Substitutions in a minibinder against a putative NAD(P)H nitroreductase

The target was a putative NAD(P)H nitroreductase from Pseudomonadota.

Target sequence: MHPVIDALLTRRSVTAKDMIAPGPNRDQLDVILKAGHRVPDHGKIGPWRFVVFEGDARARFGDALAKIFASKNTDASEKLLAFEADRFNRAPCVVAVIAAPIEHKVPEWEQVLSAGAACMNMLHAAHAQGFVAQWLTEWYAYDADVDALLGLQANERVAGYIYVGSAAQAPSERERPALEDRVSYFE

Starting binder sequence: MFFYSLYEKIKLILKNYPLYYDPKNFYKFFKKYLKKKGIDVKNFSYKEFKDVVDDAIVEYSLNFGYIFD

Structure prediction before any mutation:
């Protein structure tokens, strides 16, 4: 089986809580970012950008998340707030993929689809280098105060947070809807 | 809160939390969580109940959430 087909048919996410060091070094991270940057788009717009979190930046961002969460959930427990502060610390590297559509004859829907493709390509590039990854969103992909913290423009949104690390154990497979229920042949 | 079912109490608390906490899915998890921990919430104050919910949210979020899996 061709290695690309094998990767497409077998890749599984590893949850951030099960990730350990090491993360990608800068050369390996560049490959992941280039993979995201090289996805097909429409009109040569390239409607995405990347924000990288590694080292202490992960904890600094987590502390800001917890403060925003606490401001909106004033009776949240200390354990829950500590969990919120720790969200980015779960992996040695996190990349926020920002969908950055512009006003253009290419519809915004197609521009946002390209950012989703970037997220998916980055997962494959991480796995091809022997890392594991998880693409997630959560409340902090949908919160206006977090958007401001990330420096997002009004037209921008988080397409996903790509957590990248190592894992001691391979993930197990999971069920999917039957393919035949998703396929029809036009008549 | 005095006359609300367990499910209705969960819905009220989660209403103030991020949107990815689906009340039906969390309620199913929460019942199993209480059984596993041996916790009876029947006579808990709001604060005691809320703290148990928050602890359960941490465990729920560690294992589930808005992920592309």
């Amino acid at each position: 089986m061709h290695p690309v087909i094998d990767a497409l048919l077998t890749r599984r996410s590893v949850t951030a809580k099960d990730m350990i060091a090491p993360g990608p070094n800068r050369d390996q991270l560049d490959v992941i970012l280039k993979a995201g940057h090289r996805v097909p788009d429409h009109g040569k717009i390239g409607p995405w950008r990347f924000v990288v979190f590694e080292g202490d930046a992960r904890a600094r961002f987590g502390d800001a998340l917890a403060k925003i969460f606490a401001s909106k959930n004033t009776d949240a427990s200390e354990k829950l707030l500590a969990f919120e502060a720790d969200r980015f610390n779960r992996a040695p590297c996190v990349v926020a993929v920002i969908a950055a559509p512009i006003e253009h004859k290419v519809p915004e829907w197609e521009q946002v689809l390209s950012a989703g493709a970037a997220c998916m390509n980055m997962l494959h590039a991480a796995h091809a280098q022997g890392f594991v990854a998880q693409w997630l969103t959560e409340w902090y992909a949908y919160d206006a105060d977090v958007d401001a913290l990330l420096g997002l423009q009004a037209n921008e949104r988080v397409a996903g947070y790509i957590y990248v690390g190592s894992a001691a154990q391979a993930p197990s497979e999971r069920e999917r809807p039957a393919l035949e229920d998703r396929v029809s042949y036009f008549e | 809160m005095f006359f609300y079912s367990l499910y209705e109490k969960i819905k009220l608390i989660l209403k103030n939390y991020p949107l990815y906490y689906d009340p039906k899915n969390f309620y199913k998890f929460f019942k199993k969580y209480l059984k596993k921990k041996g916790i009876d919430v029947k006579n808990f104050s709001y604060k005691e109940f809320k703290d148990v919910v928050d602890d359960a949210i941490v465990e729920y979020s560690l294992n589930f959430g808005y992920i592309f899996d």

All structures and binding effects were computed rather than measured.

Step 1. In p.Phe2Lys/p.Pro18Ile/p.Leu62Glu, binder Phe2 had no steady contact, loop residue Pro18 lay against target Phe69 and Trp139, and Leu62 in helix 3 touched target Lys17 and Phe83. Predicted affinity increased, and this became the running best. Ile18 kept proline's partners and added target Lys72 and a backbone hydrogen bond to Asn73. Glu62 kept leucine's contacts and Lys2 made none, so the better fit at position 18 was the likeliest contributor.

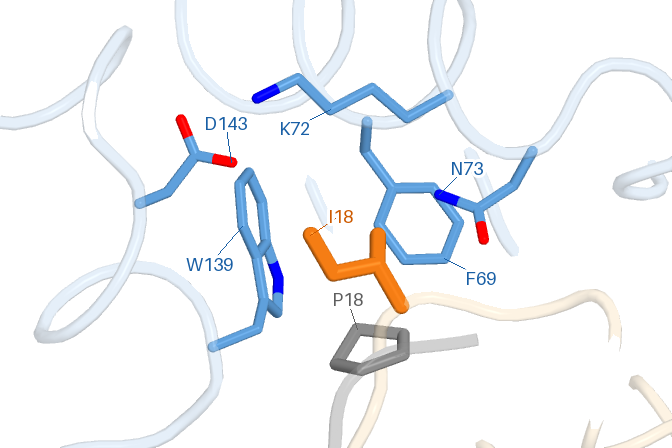
p.Pro18Ile near target Phe69, Lys72, Asn73 and Trp139, with the old side chain gray, the new one orange and target residues blue. The close-ups each come from a single predicted structure, whose polar contacts are dashed; some don't hold up in repeat predictions, and the text doesn't count them.

Step 2. Two binder loop tyrosines changed in p.Tyr20Gly/p.Tyr66Phe. Tyr20 had touched target Trp139, while Tyr66 rested on target Thr137, Glu138 and Tyr142, hydrogen-bonding to the first two through its backbone. The pair was predicted to be advantageous and was carried forward. Gly20 made no steady contact, and Phe66 kept everything except Tyr142. The contacts did not explain the gain.

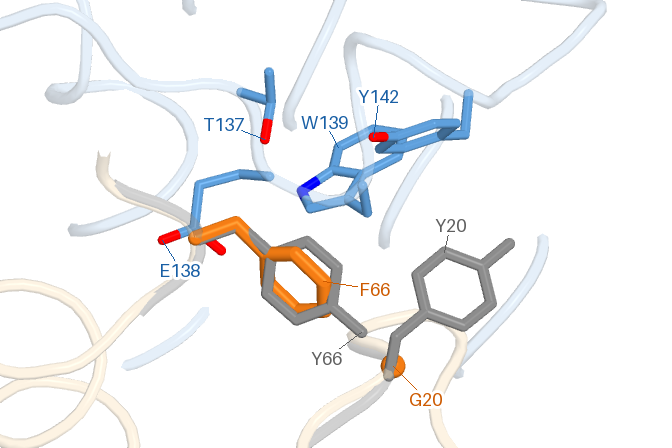
p.Tyr66Phe and p.Tyr20Gly with target Thr137, Glu138, Trp139 and Tyr142.

Step 3. Before p.Leu19Met/p.Tyr21Arg, binder Leu19 leaned on target Phe69, and Tyr21, in the same loop, lay against target Glu138 and hydrogen-bonded to it. The variant was predicted to bind worse and was dropped. Met19 had no steady partner, and Arg21 only grazed target Tyr142 instead of pairing with the glutamate. Binder Ile18 also left target Phe69 and Lys72, suggesting that the loop had shifted.

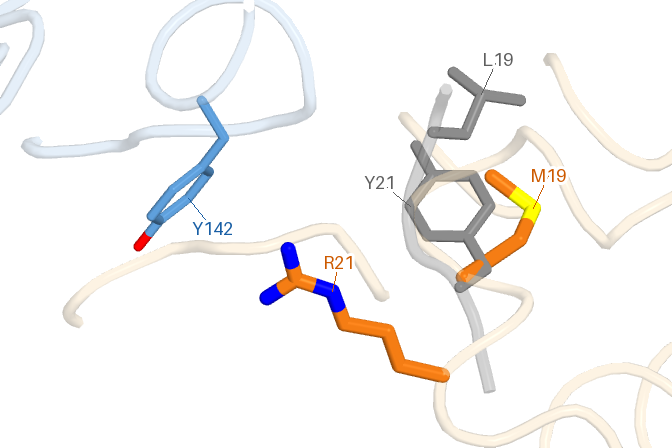
p.Leu19Met and p.Tyr21Arg near target Tyr142, with the old binder superposed on the new pose.

Step 4. The substitutions p.Asp54Asn/p.Val58Ala/p.Phe68Tyr involved helix 3 and the binder's tail. Asp54 had hydrogen-bonded to the backbone and side chain of target Ser77, Val58 covered target Leu80 and Phe83, and Phe68 lay on target Trp135, paired backbone to backbone. Predicted affinity decreased sharply, leaving the running best unchanged. Asn54 lost the side-chain bond and Ala58 no longer reached Leu80. These losses probably outweighed a new backbone bond from Tyr68 to target Ser13.

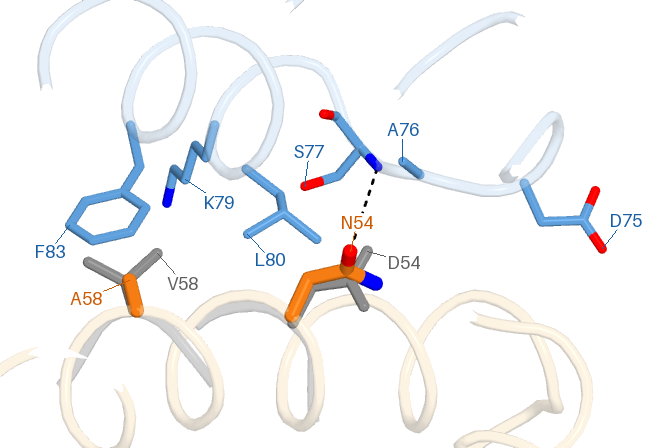
p.Asp54Asn and p.Val58Ala facing target Ser77, Lys79, Leu80 and Phe83.

Step 5. With p.Ile18Asn/p.Leu19Ile/p.Ser61Pro, the binder exchanged Ile18 (on target Phe69, Lys72 and Trp139), Leu19 (on target Phe69) and Ser61, which touched target Phe83 and hydrogen-bonded to Arg87. The set was computed to be strongly unfavorable and was discarded. Asn18 kept only the backbone bond to target Asn73, although Ile19 added Trp139. Pro61 lost the Arg87 bond and may have strained helix 3.

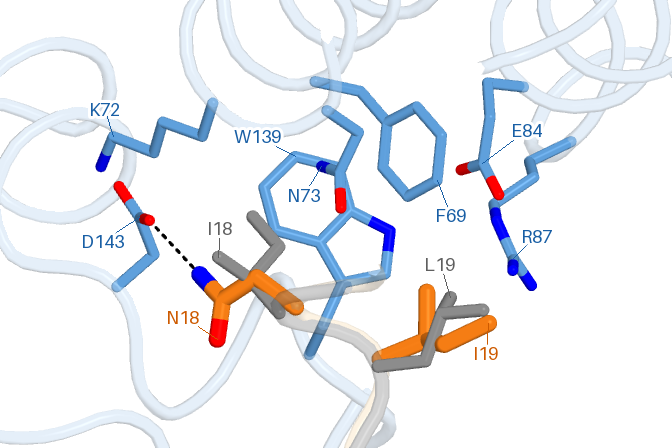
p.Ile18Asn and p.Leu19Ile near target Phe69, Lys72, Asn73 and Trp139.

Step 6. In p.Ile18Gln/p.Ile57Phe, binder Ile18 had been seated among target Phe69, Lys72 and Trp139, whereas Ile57 in helix 3 scarcely reached target Leu80. This design was predicted to bind much worse and was not kept. Phe57 did settle on Leu80, but Gln18 made only glancing contacts. A polar amide appeared ill suited to that largely aromatic patch.

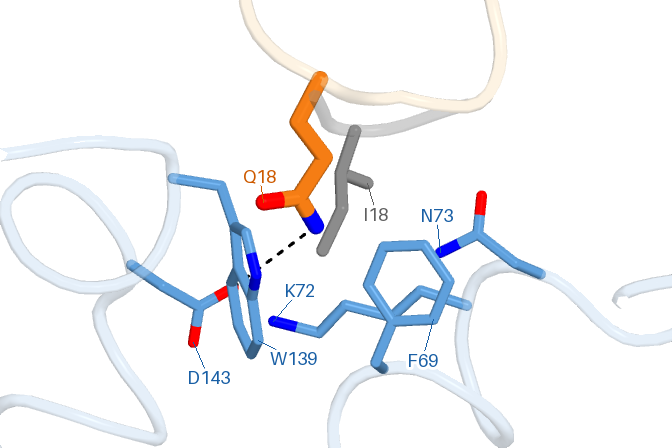
p.Ile18Gln with target Phe69, Lys72, Asn73, Trp139 and Asp143.

Step 7. Ahead of p.Tyr17Phe/p.Glu62Phe/p.Gly65Asp, binder loop residue Tyr17 touched target Asn73, Ala76 and Leu80, Glu62 touched target Lys17 and Phe83, and Gly65 brushed target Glu138. The combination was predicted to be highly damaging and was set aside. Phe17 lost Ala76, Phe62 gained nothing, and binder Tyr21 came away from Glu138. Asp65 had no steady contact, but may have disturbed the tail by replacing a flexible glycine with an acid near that glutamate.

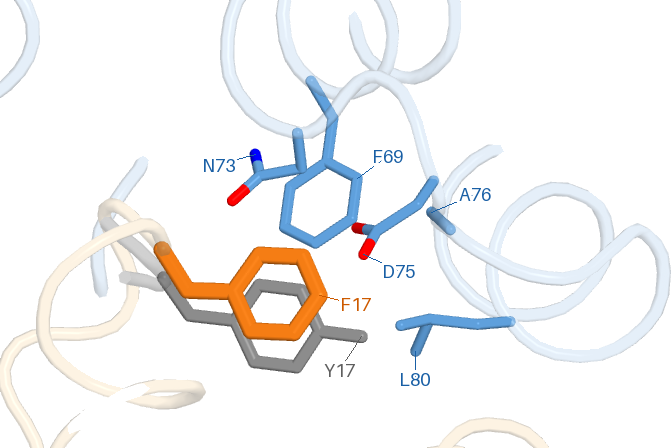
p.Tyr17Phe beside target Asn73, Ala76 and Leu80.

Step 8. Both residues in p.Phe66Glu/p.Phe68Trp belonged to the binder's tail, where Phe66 rested on target Thr137 and Glu138 and Phe68 on Trp135. A large decrease in predicted affinity followed, and the running best stood. Trp68 gained packing and a hydrogen bond with Thr137, but Glu66 lost its packing there and placed an acid against Glu138. Repulsion was a plausible cause, and binder Tyr21 again lost that glutamate.

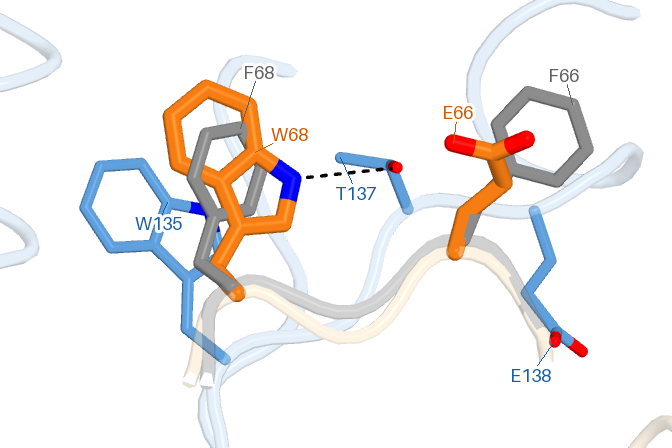
p.Phe66Glu and p.Phe68Trp along target Trp135, Thr137 and Glu138.

Step 9. The set p.Ser61Phe/p.Glu62Tyr/p.Phe68Leu replaced binder Ser61 (on target Phe83 and Arg87), Glu62 (on target Lys17 and Phe83) and Phe68 (on target Trp135). It was computed to be very unfavorable and was dropped. All three new residues kept the old packing partners, but Phe61 could not hydrogen-bond to Arg87. Two aromatics may have suited this basic edge less well than a hydroxyl and an acid.

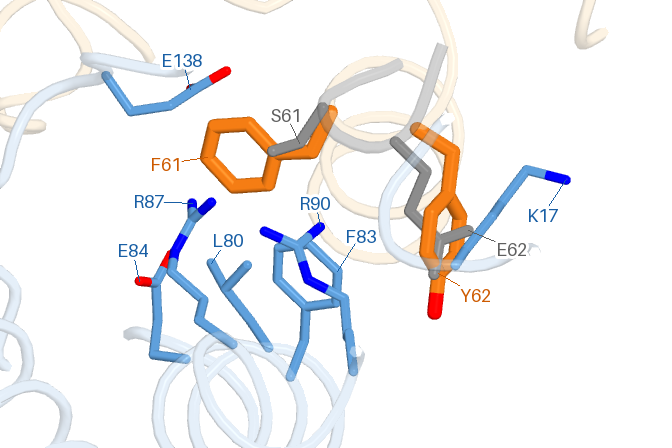
p.Glu62Tyr and p.Ser61Phe near target Lys17, Phe83, Arg87 and Arg90.

Step 10. In p.Ile18Phe/p.Lys50Glu/p.Glu62Tyr, binder Ile18 had touched target Phe69, Lys72 and Trp139, and Glu62 target Lys17 and Phe83. Lys50 in helix 3 had formed a salt bridge and a hydrogen bond with target Asp75. The variant was predicted to bind far worse and was discarded. Phe18 traded Phe69 and Lys72 for target Asp143, suggesting that shape mattered as well as hydrophobicity. Glu50 lost both Asp75 bonds and binder Asp54 loosened from target Ser77, although Tyr62 reached target Arg90.

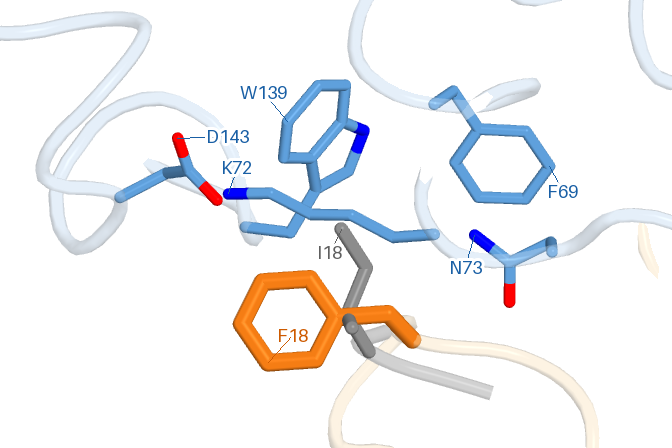
p.Ile18Phe with target Phe69, Lys72, Trp139 and Asp143.

Step 11. Of the binder residues in p.Phe3Gly/p.Asn16Ser/p.Val58Ile, Phe3 had no steady partner, Asn16 in helix 1 skimmed target Lys72 and Asn73, and Val58 sat on target Leu80 and Phe83. The design was predicted to bind better and became the running best. Gly3 and Ser16 changed no contacts, while Ile58 also reached target Lys79. Its extra carbon probably filled the helical surface more fully, though this was not tested alone. The gain came despite binder Lys50 losing its salt bridge with target Asp75.

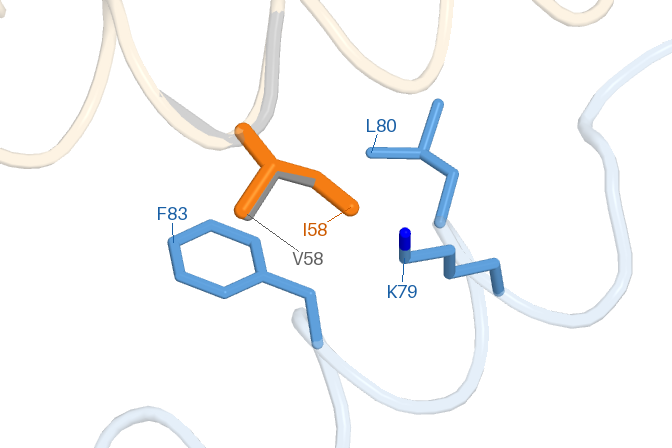
p.Val58Ile against target Lys79, Leu80 and Phe83.

Step 12. Three hydrophobic binder residues changed in p.Ile18Glu/p.Ile58Asn/p.Phe66Arg: Ile18 on the target's Phe69 and Trp139 patch, Ile58 on target Lys79, Leu80 and Phe83, and Phe66 on target Thr137 and Glu138. Predicted affinity decreased steeply, and none was retained. Glu18 only grazed Trp139, Asn58 lost Leu80 while hydrogen-bonding to the Lys79 backbone, and Arg66 formed no salt bridge with Glu138. The polar replacements apparently could not make up for the lost packing.

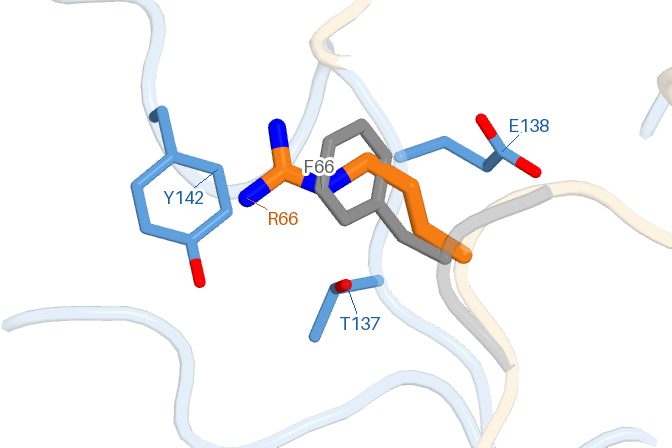
p.Phe66Arg near target Thr137, Glu138 and Tyr142.

Step 13. Before p.Leu19Gln/p.Tyr21Gln/p.Lys50Asp, binder Leu19 touched target Phe69, Tyr21 held target Glu138, and Lys50 hydrogen-bonded to the backbone of target Asp75. The substitutions were predicted to be severely damaging and were dropped. None of the new residues made steady contact. As in step 3, binder Ile18 slipped off target Phe69 and Lys72, so Leu19 and Tyr21 probably helped to position it.

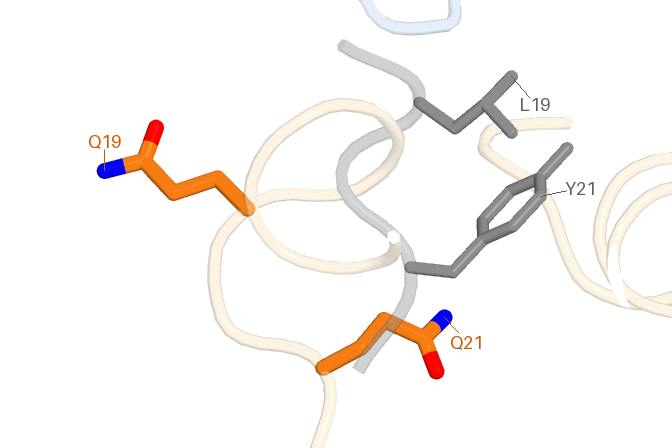
p.Leu19Gln and p.Tyr21Gln, with the old binder superposed on the new pose and no target residue close enough to draw.

Step 14. In p.Tyr46Glu/p.Ile57Lys/p.Phe68Ile, binder Tyr46 and Ile57 of helix 3 had only brushed target Asp75 and Leu80, respectively, and Phe68 lay on target Trp135. The result was computed to be markedly unfavorable, so the running best remained. Glu46 had no steady contact, while Lys57 and Ile68 kept their predecessors' partners. Binder Tyr17, however, lost target Asn73, Ala76 and Leu80, hinting at an indirect effect of the new charges on the loop.

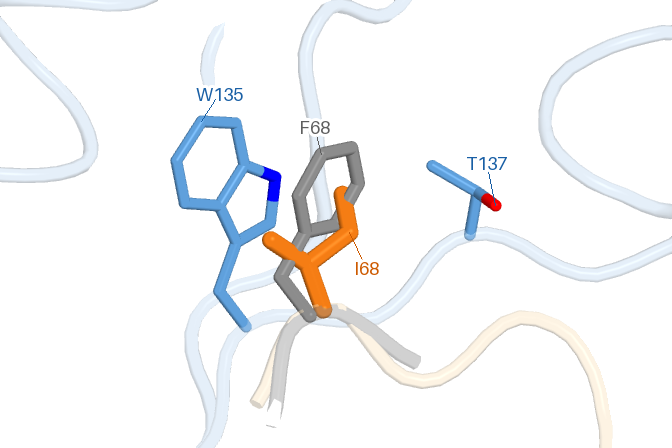
p.Phe68Ile beside target Trp135 and Thr137.

Step 15. The binder's tail changed in p.Ile67Tyr/p.Phe68Trp/p.Asp69Tyr. Ile67 had touched target Leu136, Phe68 had touched target Trp135, and Asp69 had formed a salt bridge with target Arg12 and a backbone bond to Arg174. The variant was predicted to bind worse and was not adopted. Tyr67 added target Thr15 and Gln134, and Trp68 added target Ser13, Leu136 and Thr137. Tyr69 lost the salt bridge, which may have cost more than the wider contact returned.

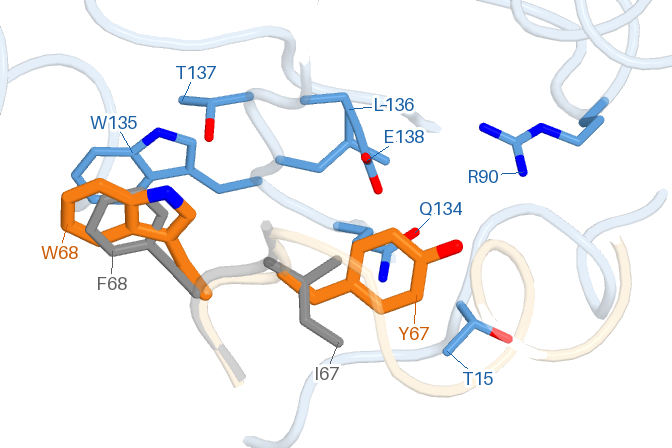
p.Phe68Trp and p.Ile67Tyr with target Thr15, Gln134, Trp135, Leu136 and Thr137.

Step 16. For p.Lys50Arg/p.Ile58Arg, the outgoing binder residues were Lys50, bonded to the backbone of target Asp75, and Ile58, resting on target Lys79, Leu80 and Phe83. Predicted affinity decreased, and the pair was set aside. Arg50 restored the Asp75 salt bridge. Arg58 kept all three partners but brought a positive charge close to Lys79, the likelier liability.

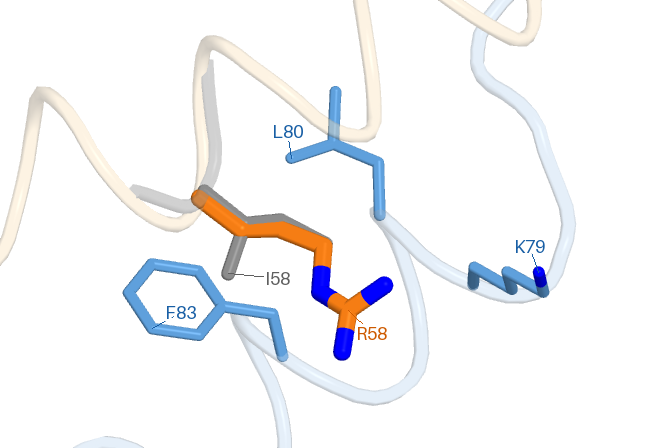
p.Ile58Arg facing target Lys79, Leu80 and Phe83.

Step 17. In p.Tyr21Trp/p.Ile58Leu, binder Tyr21 had both packed against and hydrogen-bonded to target Glu138, and Ile58 had spanned target Lys79, Leu80 and Phe83. These conservative substitutions were predicted to be strongly damaging and were dropped. Trp21 kept the bond without the packing, Leu58 missed Lys79, and binder Asp54 lost packing and a hydrogen bond at target Ser77. Leucine's different branching may have shifted helix 3.

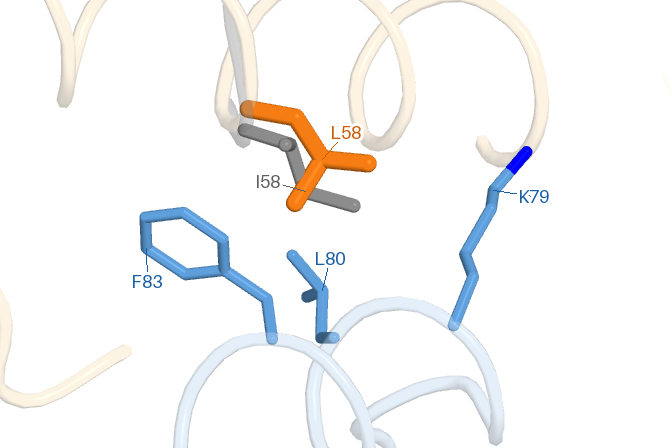
p.Ile58Leu against target Lys79, Leu80 and Phe83.

The best design overall came from step 11 and carried p.Phe2Lys/p.Phe3Gly/p.Asn16Ser/p.Pro18Ile/p.Tyr20Gly/p.Val58Ile/p.Leu62Glu/p.Tyr66Phe. It was predicted to bind far better than the starting design, with a confidently modelled interface.

Final binder sequence: MKGYSLYEKIKLILKSYILGYDPKNFYKFFKKYLKKKGIDVKNFSYKEFKDVVDDAIIEYSENFGFIFD

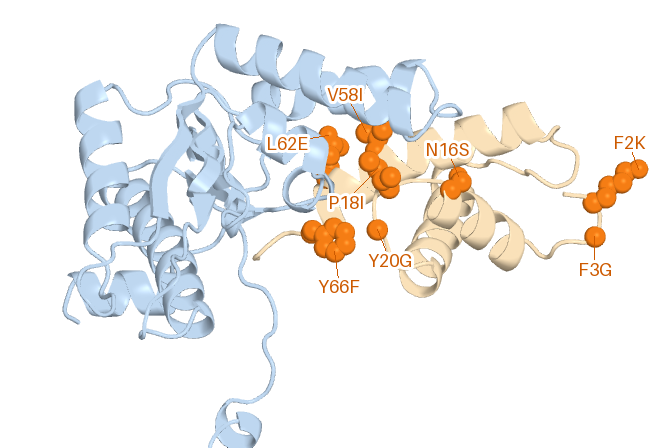
The final complex, with the target pale blue, the binder pale orange and side chains that differ from the start as orange spheres.

No substitution was tested alone, so the preferences at each position remained inferences. In the binder's loop, the predictions favored branched hydrophobic Ile18 and Leu19 at the target's Phe69 and Trp139 patch, flanked by Tyr17 on target Leu80 and Tyr21 on target Glu138. In helix 3, they favored Ile58 over target Lys79, Leu80 and Phe83, with polar residues around it: Lys50 at target Asp75, Asp54 at target Ser77, Ser61 at target Arg87 and Glu62 near target Lys17. Binder Asp55, never varied, formed a salt bridge with target Lys79. In the tail, they favored Phe66 and Phe68 paired by their backbones with target Thr137 and Trp135, Ile67 on target Leu136, and an acid at position 69 for target Arg12.

The predictions argued against polar or aromatic residues at binder position 18, against small, polar, basic or differently branched residues at 58, and against acids facing target Asp75 or Glu138. Enlarging side chains to gain contacts was not favored when an existing hydrogen bond or salt bridge was lost with it.